Q: The target is a cadherin-like domain-containing protein from Vibrio parahaemolyticus.

Target sequence: QLLANSSDVEGEVAIDSVNYSGADGVFQDNGDGTYTFSPNENFNGEVSLDVVVVDEDGATDSTTAGITVLEVNDPPIAGATSYSVNEDEVIIFTKEQLLAQSSDVEGDVSLESVSYSGSDGILTANDDGTYSFAPNENFNGGVSLDVVVADEDGATATTNANIDVLPVNDAPVSGD

Starting minibinder: GRKVKRFRAKFTAVSPTRKPVITFEQYADKREKGLKMAEAFRAAFAPGFLAQGYTFEMTSFTEEEVEEN

Modelled complex:
């Protein structure tokens, strides 16, 4: 009877005790066989727990559980923004407008760069921290600026500022 | 010296914001004992992490050869 061979069981292993004597986090024995470790704010690095395990024969073995606490640098969430401007007019953007659809789970986002590699207008970075886009004379249609956002840790993400350059309103031609 | 086998279990707890990520590592000299120790560690630590919104998963279980000291 192959599947019913209960005498082929390896011994159970249980945790007999866990101890932490370091200062890089709060360790709690919850009293129900569970434990909690909470690293101190802004700690990253390695710590260890002292662990004693016991088998079903009562034999104990002292070992360690190594703990690595990492600060993972997640990139920000970068979201596209949309605008419109009449042809032959200049549109001006603030950094706040360009960042309005971007966020970071842990903190603030900042504007790393704004650029335009197309040929349908001129992007200018202004001395006051704003940006201007001037479409070419008589151009209408879509323009996309490349926007790079950054978080406080230097991780980046890219998105776009999309500009719809609208035709100037002329008298309608019949037969449209 | 001579080479012996050991088995490394690694668990990863990821906070809701991914800051911090916490890993636990432990070793055993036999594969089955290592798996049973990993189960005991999950039972001991997973409830606290899950209650705080972390994930808690064994992310690797690997065999290593090391020199006996």

All structures and binding changes here come from a model's predictions, not from measurements.

Binder Gly48, in the helix, grazes target Thr36. What does Gly48→Leu do?

A: Predicted affinity falls sharply, and the model finds no reliable placement for the binder. There may be no room for leucine here. The starting design stays as the reference, the best so far, from which each mutant is made.

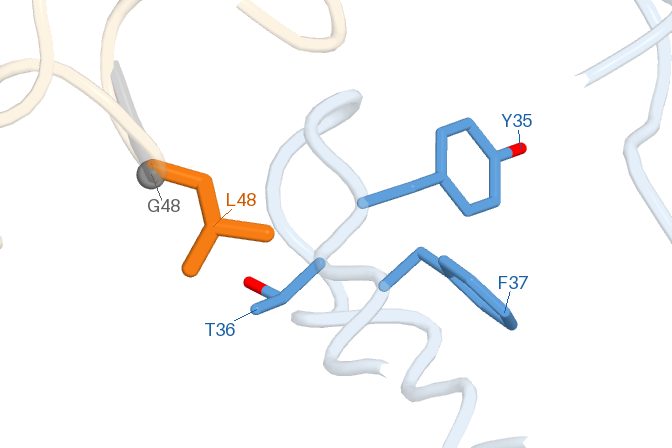
Gly48→Leu overlaid on the earlier pose near target Tyr35, Thr36 and Phe37, with the old side chain gray, the new one orange and target residues blue. The close-ups each come from a single predicted structure, whose polar contacts are dashed; the discussion ignores those that don't recur across predictions.

Q: Binder Phe45 rests against target Val18, Tyr35 and Leu49. What about Phe45→Asp?

A: The predicted effect is strongly negative. No convincing complex forms, probably because burying a charge in this hydrophobic patch is costly.

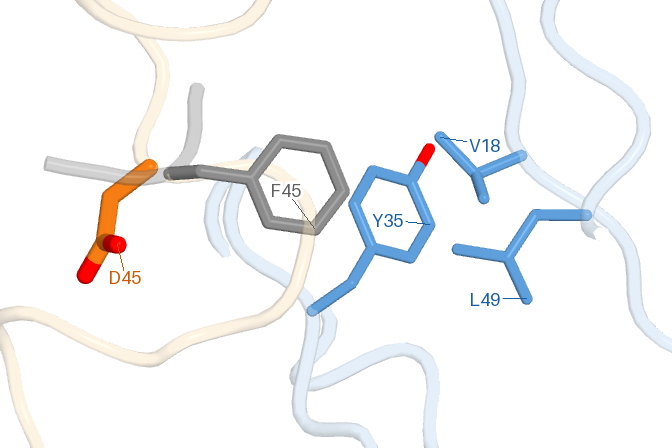
Phe45→Asp with target Val18, Tyr35 and Leu49.

Q: In the binder's second strand, Val21 pairs its backbone with target Leu70 and touches Val72. And Val21→Ala?

A: Predicted affinity is essentially unchanged, so the reference stands. Alanine only brushes target Thr68, while binder Gln52 gains a hydrogen bond to the backbone of target Phe37. The valine side chain seems dispensable in this design.

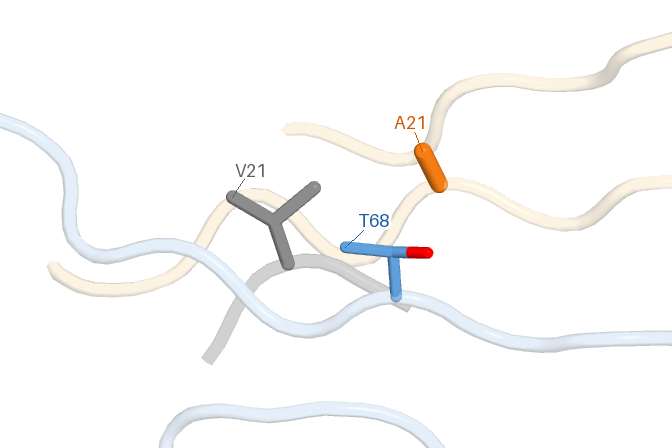
Val21→Ala near target Thr68, with the old binder overlaid on the new pose.

Q: What if Phe45→Ala removes the ring facing target Val18, Tyr35 and Leu49?

A: That is predicted to weaken binding, though less than aspartate does. Alanine keeps just a faint contact with target Tyr35, suggesting that the patch needs bulk as well as nonpolar character.

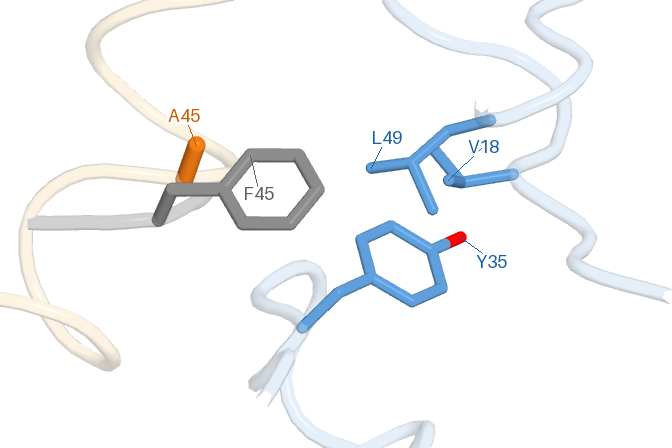
Phe45→Ala with target Val18, Tyr35 and Leu49.

Q: Binder Phe24 contacts target Ile67, and binder Ala44 sits against target Tyr35, sharing a backbone hydrogen bond. How do Phe24→Asp and Ala44→Lys fare together?

A: This mutant is far less likely to bind, by the model, and has no dependable pose. Both substitutions put charges at nonpolar contacts, and either could be responsible.

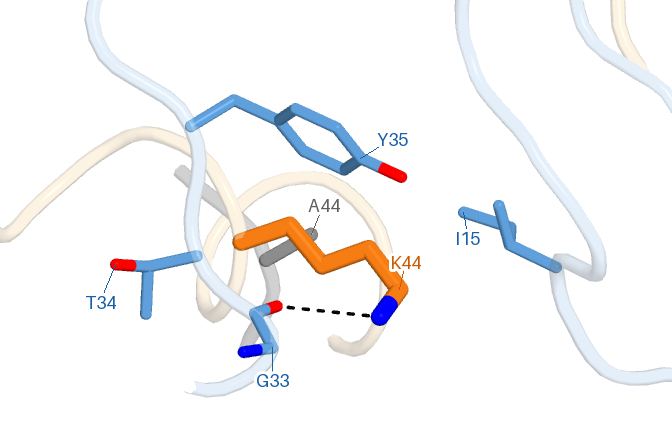
Ala44→Lys with target Ile15, Gly33, Thr34 and Tyr35.

Q: And Phe45→Asn, again at the contact with target Val18, Tyr35 and Leu49?

A: Predicted affinity drops steeply, and the binder's position becomes uncertain. Asparagine is neutral, so polar groups appear unwelcome here even without a charge.

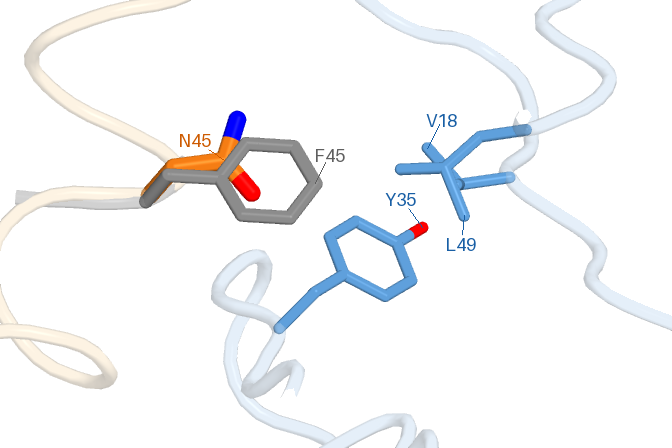
Phe45→Asn overlaid on the earlier pose, with target Val18, Tyr35 and Leu49.

Q: Binder Thr23 pairs with the backbone of target Thr68, while binder Phe41 covers target Ile15, Val51 and Ala65. What comes of Thr23→Val with Phe41→Pro?

A: The predicted effect is neutral, and neither is kept. Valine preserves the backbone bond, but proline hardly reaches target Ile15, and binder Lys33 loses its salt bridge to target Asp61. Binder Phe45 picks up target Ile15 and binder Gln52 bonds to target Phe37, which may compensate, although proline usually strains a helix.

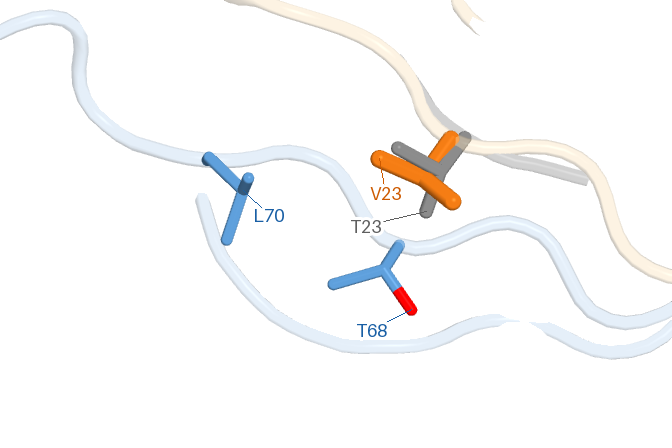
Thr23→Val with target Thr68 and Leu70.

Q: Binder Glu32 lies near target Glu10, another negative charge. What does Glu32→Asp do?

A: Predicted affinity rises greatly, and this becomes the reference. Asp32 has no lasting target contact, so shortening the side chain may ease repulsion. The pose also shifts, sliding the strand pairing by two residues: binder Lys19, Val21 and Thr23 now pair with target Leu70, Thr68 and Gly66. Binder Thr17 gains a backbone bond with target Val72, and binder Arg18 bonds to the backbones of target Asn40 and Phe43. The gain may owe much to this new register.

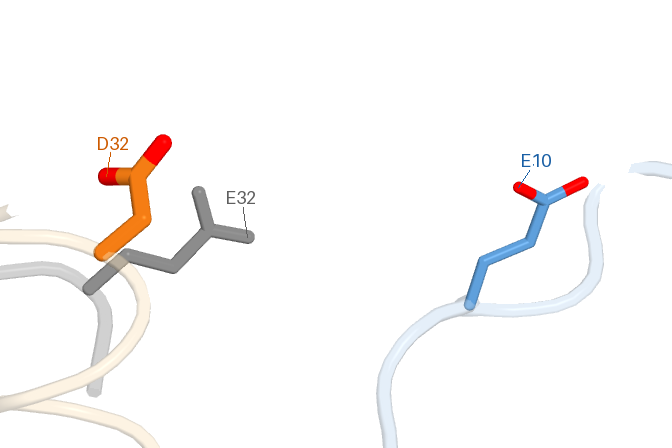
Glu32→Asp with target Glu10.

Q: Binder Thr17 now pairs with target Val72, and the backbone of binder Glu25 bonds to target Thr63. What about Thr17→Arg plus Glu25→Gln?

A: The mutant is expected to be a weaker binder. Arg17 loses the Val72 bond, Gln25 pairs with target Gly66, and the strand slips back to its original register. That slip plausibly explains the loss, but it cannot be assigned to one substitution.

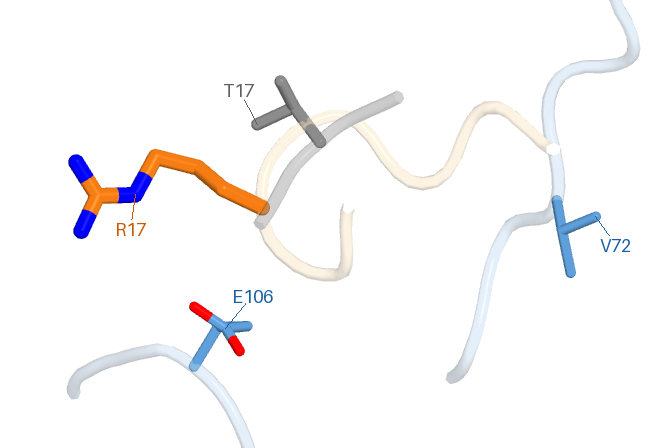
Thr17→Arg with target Val72 and Glu106.

Q: Binder Ser15 skims target Val72, while the backbones of binder Thr23 and Glu25 bond to target Gly66 and Thr63. How do Ser15→Met, Thr23→Asn and Glu25→Leu fare?

A: They are predicted to weaken binding considerably. All three positions keep their contacts, so there is no clear local explanation. Elsewhere, some packing is gained, but binder Thr17 loses its bond to target Val72, which may matter.

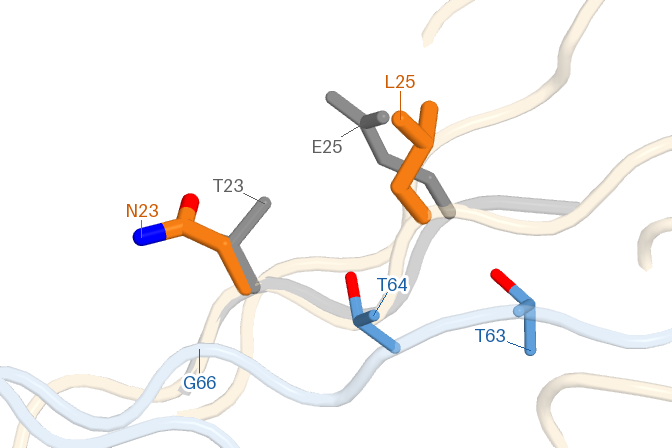
Thr23→Asn and Glu25→Leu with target Thr63, Thr64 and Gly66.

Q: Binder Pro20 lies loosely along target Ile67 to Leu70, binder Tyr27 grazes target Asp61, and binder Lys33 forms a salt bridge with target Asp55. What of Pro20→Tyr, Tyr27→Asn and Lys33→Tyr?

A: Predicted affinity falls. Tyr20 settles against target Pro39, Ile67 and Val69, Asn27 stays marginal, and Tyr33 trades the salt bridge for contact with target Val13. Losing that bridge, and binder Arg18's bond to target Asn40, may outweigh the added packing.

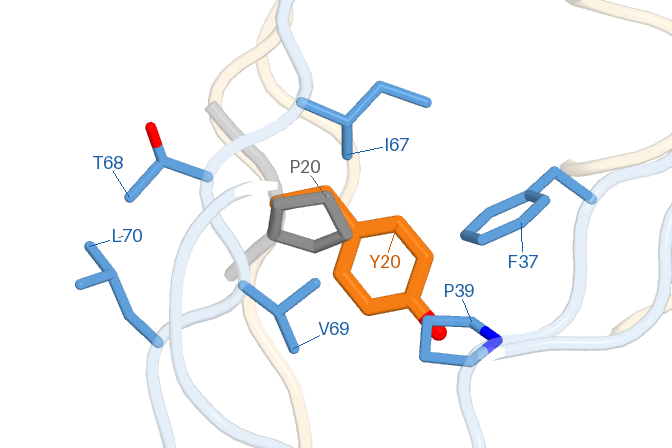
Pro20→Tyr with target Phe37, Pro39 and Ile67 to Leu70.

Q: With binder Tyr27 just reaching target Asp61, and binder Met37 against target Val13 and Val53, what do Tyr27→Ile and Met37→Phe do?

A: The predicted effect is positive, and both join the reference. Ile27 remains peripheral, while Phe37 keeps both valine contacts and adds target Asp55. Binder Gln26 gains a hydrogen bond to target Asp61, and binder Lys33 a salt bridge to target Glu56. The ring may fill this surface better, though its contribution is not isolated.

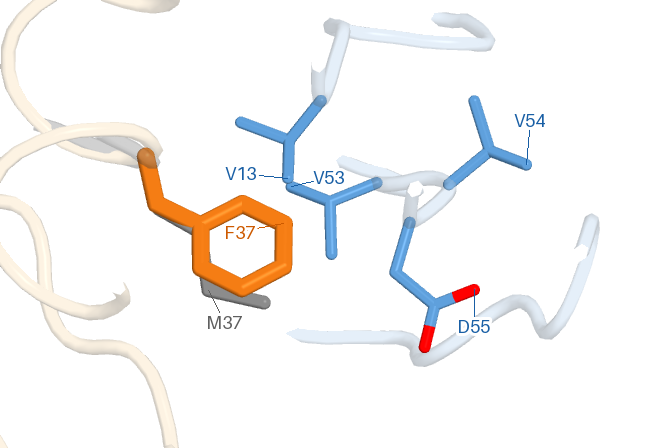
Met37→Phe with target Val13, Val53, Val54 and Asp55.

Q: Binder Ile22 contacts target Ile67, binder Gln26 bonds to target Asp61, and binder Ala44 nestles against target Ile15 and Tyr35. What follows from Ile22→Val, Gln26→Asn and Ala44→Glu?

A: Binding becomes much less likely, by the model, with no trustworthy pose. As in the Ala44→Lys mutant, a long charged side chain enters a close contact. That casts suspicion on position 44, but both mutants carry other substitutions.

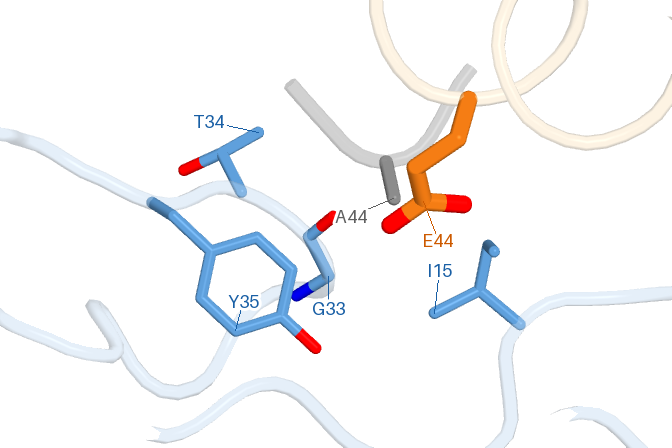
Ala44→Glu with target Ile15, Gly33, Thr34 and Tyr35.

Q: Binder Val21 pairs with target Thr68, binder Phe37 covers target Val13, Val53 and Asp55, and binder Ala43 brushes target Thr34. And Val21→Tyr, Phe37→Gln and Ala43→Leu?

A: The predicted effect is large and negative. Tyr21 lies against target Leu70 and Val72 as the strand reverts to its old register. Gln37 retains only target Val53, and Leu43 adds nothing evident. Both the shift and the thinner hydrophobic cover could contribute.

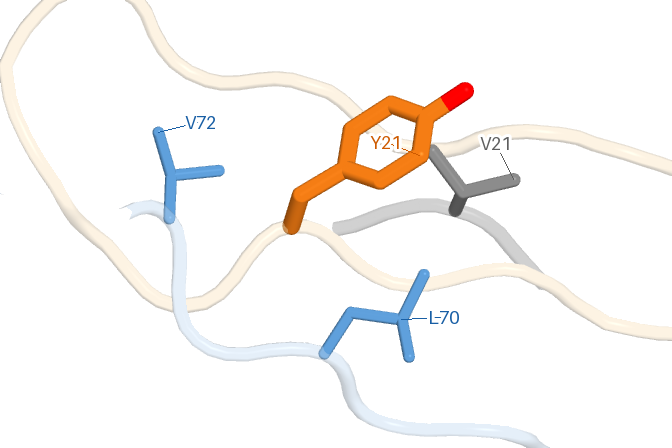
Val21→Tyr near target Leu70 and Val72, with the old binder overlaid on the new pose.

Q: What does Thr23→Val do alone, now that this binder residue pairs with target Gly66?

A: Predicted affinity falls a long way. Val23 only skims target Gly66 and Ile67, the pose moves, and the backbone bonds to target Leu70 and Val72 disappear. The same substitution was tolerated alongside Phe41→Pro in the starting design, so its effect probably depends on context, including the register.

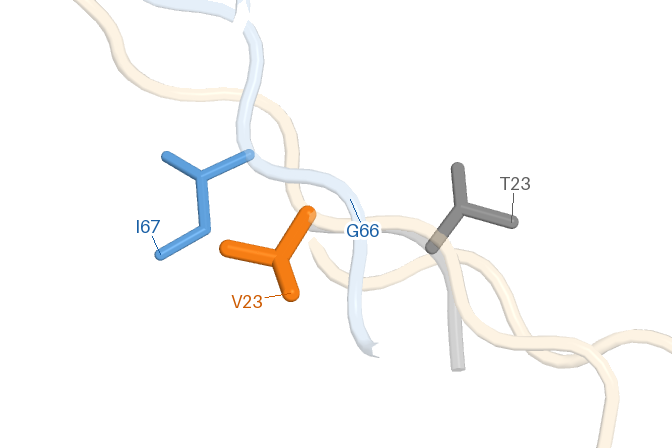
Thr23→Val with target Gly66 and Ile67.

Q: How about Ile22→Leu with Thr23→His, where the binder touches target Ile67 and pairs with Gly66?

A: A much weaker binder is expected. Leu22 reaches target Pro39 as well as Ile67, but His23 pairs with target Thr68, as in the old register. Threonine may help hold the newer alignment, though its backbone contact does not reveal how.

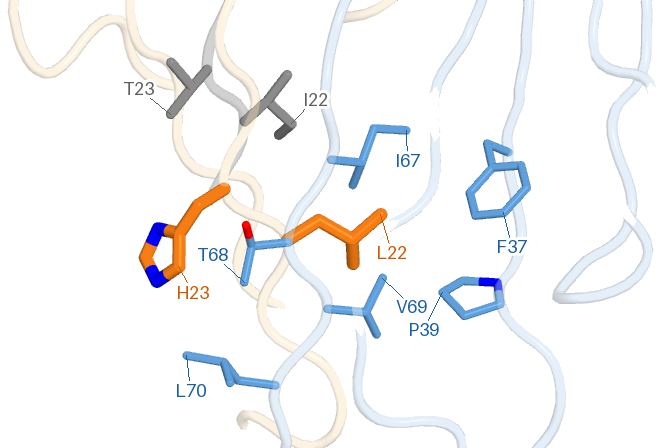
Ile22→Leu and Thr23→His near target Pro39, Ile67, Thr68 and Leu70, with the old binder overlaid on the new pose.

Q: Binder Thr17 pairs with target Val72, binder Pro20 lightly meets target Ile67 to Leu70, and binder Phe45 covers target Val18, Tyr35 and Leu49. What about Thr17→Lys, Pro20→Met and Phe45→Met?

A: Together they are predicted to strengthen binding, and all three enter the reference. Lys17 keeps the backbone bond, Met20 packs against target Phe37, Pro39, Ile67 and Val69, and Met45 still reaches target Val18 and Leu49. Filling the space at position 20 may help, although the mutant with tyrosine there lost ground. Methionine at 45 seems to supply the nonpolar bulk that alanine, asparagine and aspartate lack.

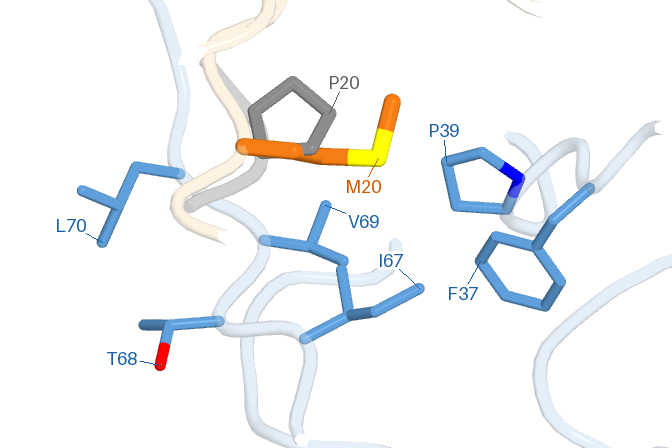
Pro20→Met with target Phe37, Pro39 and Ile67 to Leu70.

Q: Which design comes out best overall?

A: The one carrying Thr17→Lys, Pro20→Met, Tyr27→Ile, Glu32→Asp, Met37→Phe and Phe45→Met. It is expected to be a far stronger binder than the start, and its interface is modelled with confidence.

Final sequence: GRKVKRFRAKFTAVSPKRKMVITFEQIADKRDKGLKFAEAFRAAMAPGFLAQGYTFEMTSFTEEEVEEN

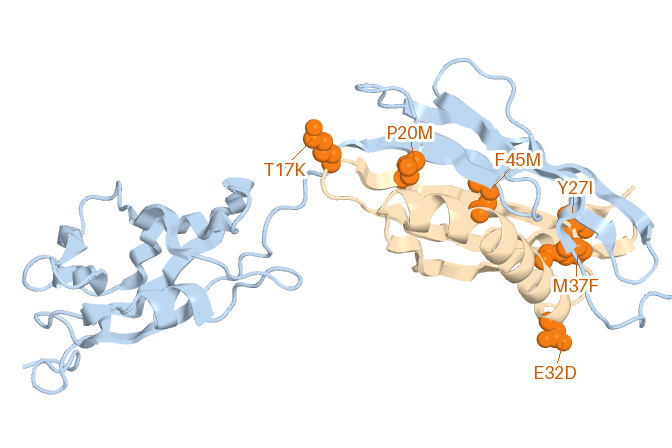
The whole final complex, with the target pale blue, the binder pale orange and side chains that differ from the start as orange spheres.

Q: What does this target want from a binder?

A: The predictions favor a strand whose positions 17, 19, 21 and 23 pair with the backbones of target Val72, Leu70, Thr68 and Gly66, with threonine retained at 23. Between and beside these, hydrophobic binder residues Met20, Ile22 and Phe24 cover the target surface around Pro39, Ile67 and Val51.

On the helix, they favor phenylalanine at 37 against target Val13 and Val53, a sizeable nonpolar residue at 45 against target Val18 and Leu49, glycine at 48 and probably a small residue at 44. Polar contacts line the edges: binder Arg18 with the backbones of target Asn40 and Phe43, and binder Gln26 and Lys33 with target Asp61, Asp55 and Glu56. Aspartate is preferred to glutamate at binder position 32, near target Glu10.

They disfavor small or polar residues at 45, bulk at 48, probably charges at 24 or 44, and substitutions that pull the strand out of its favored register.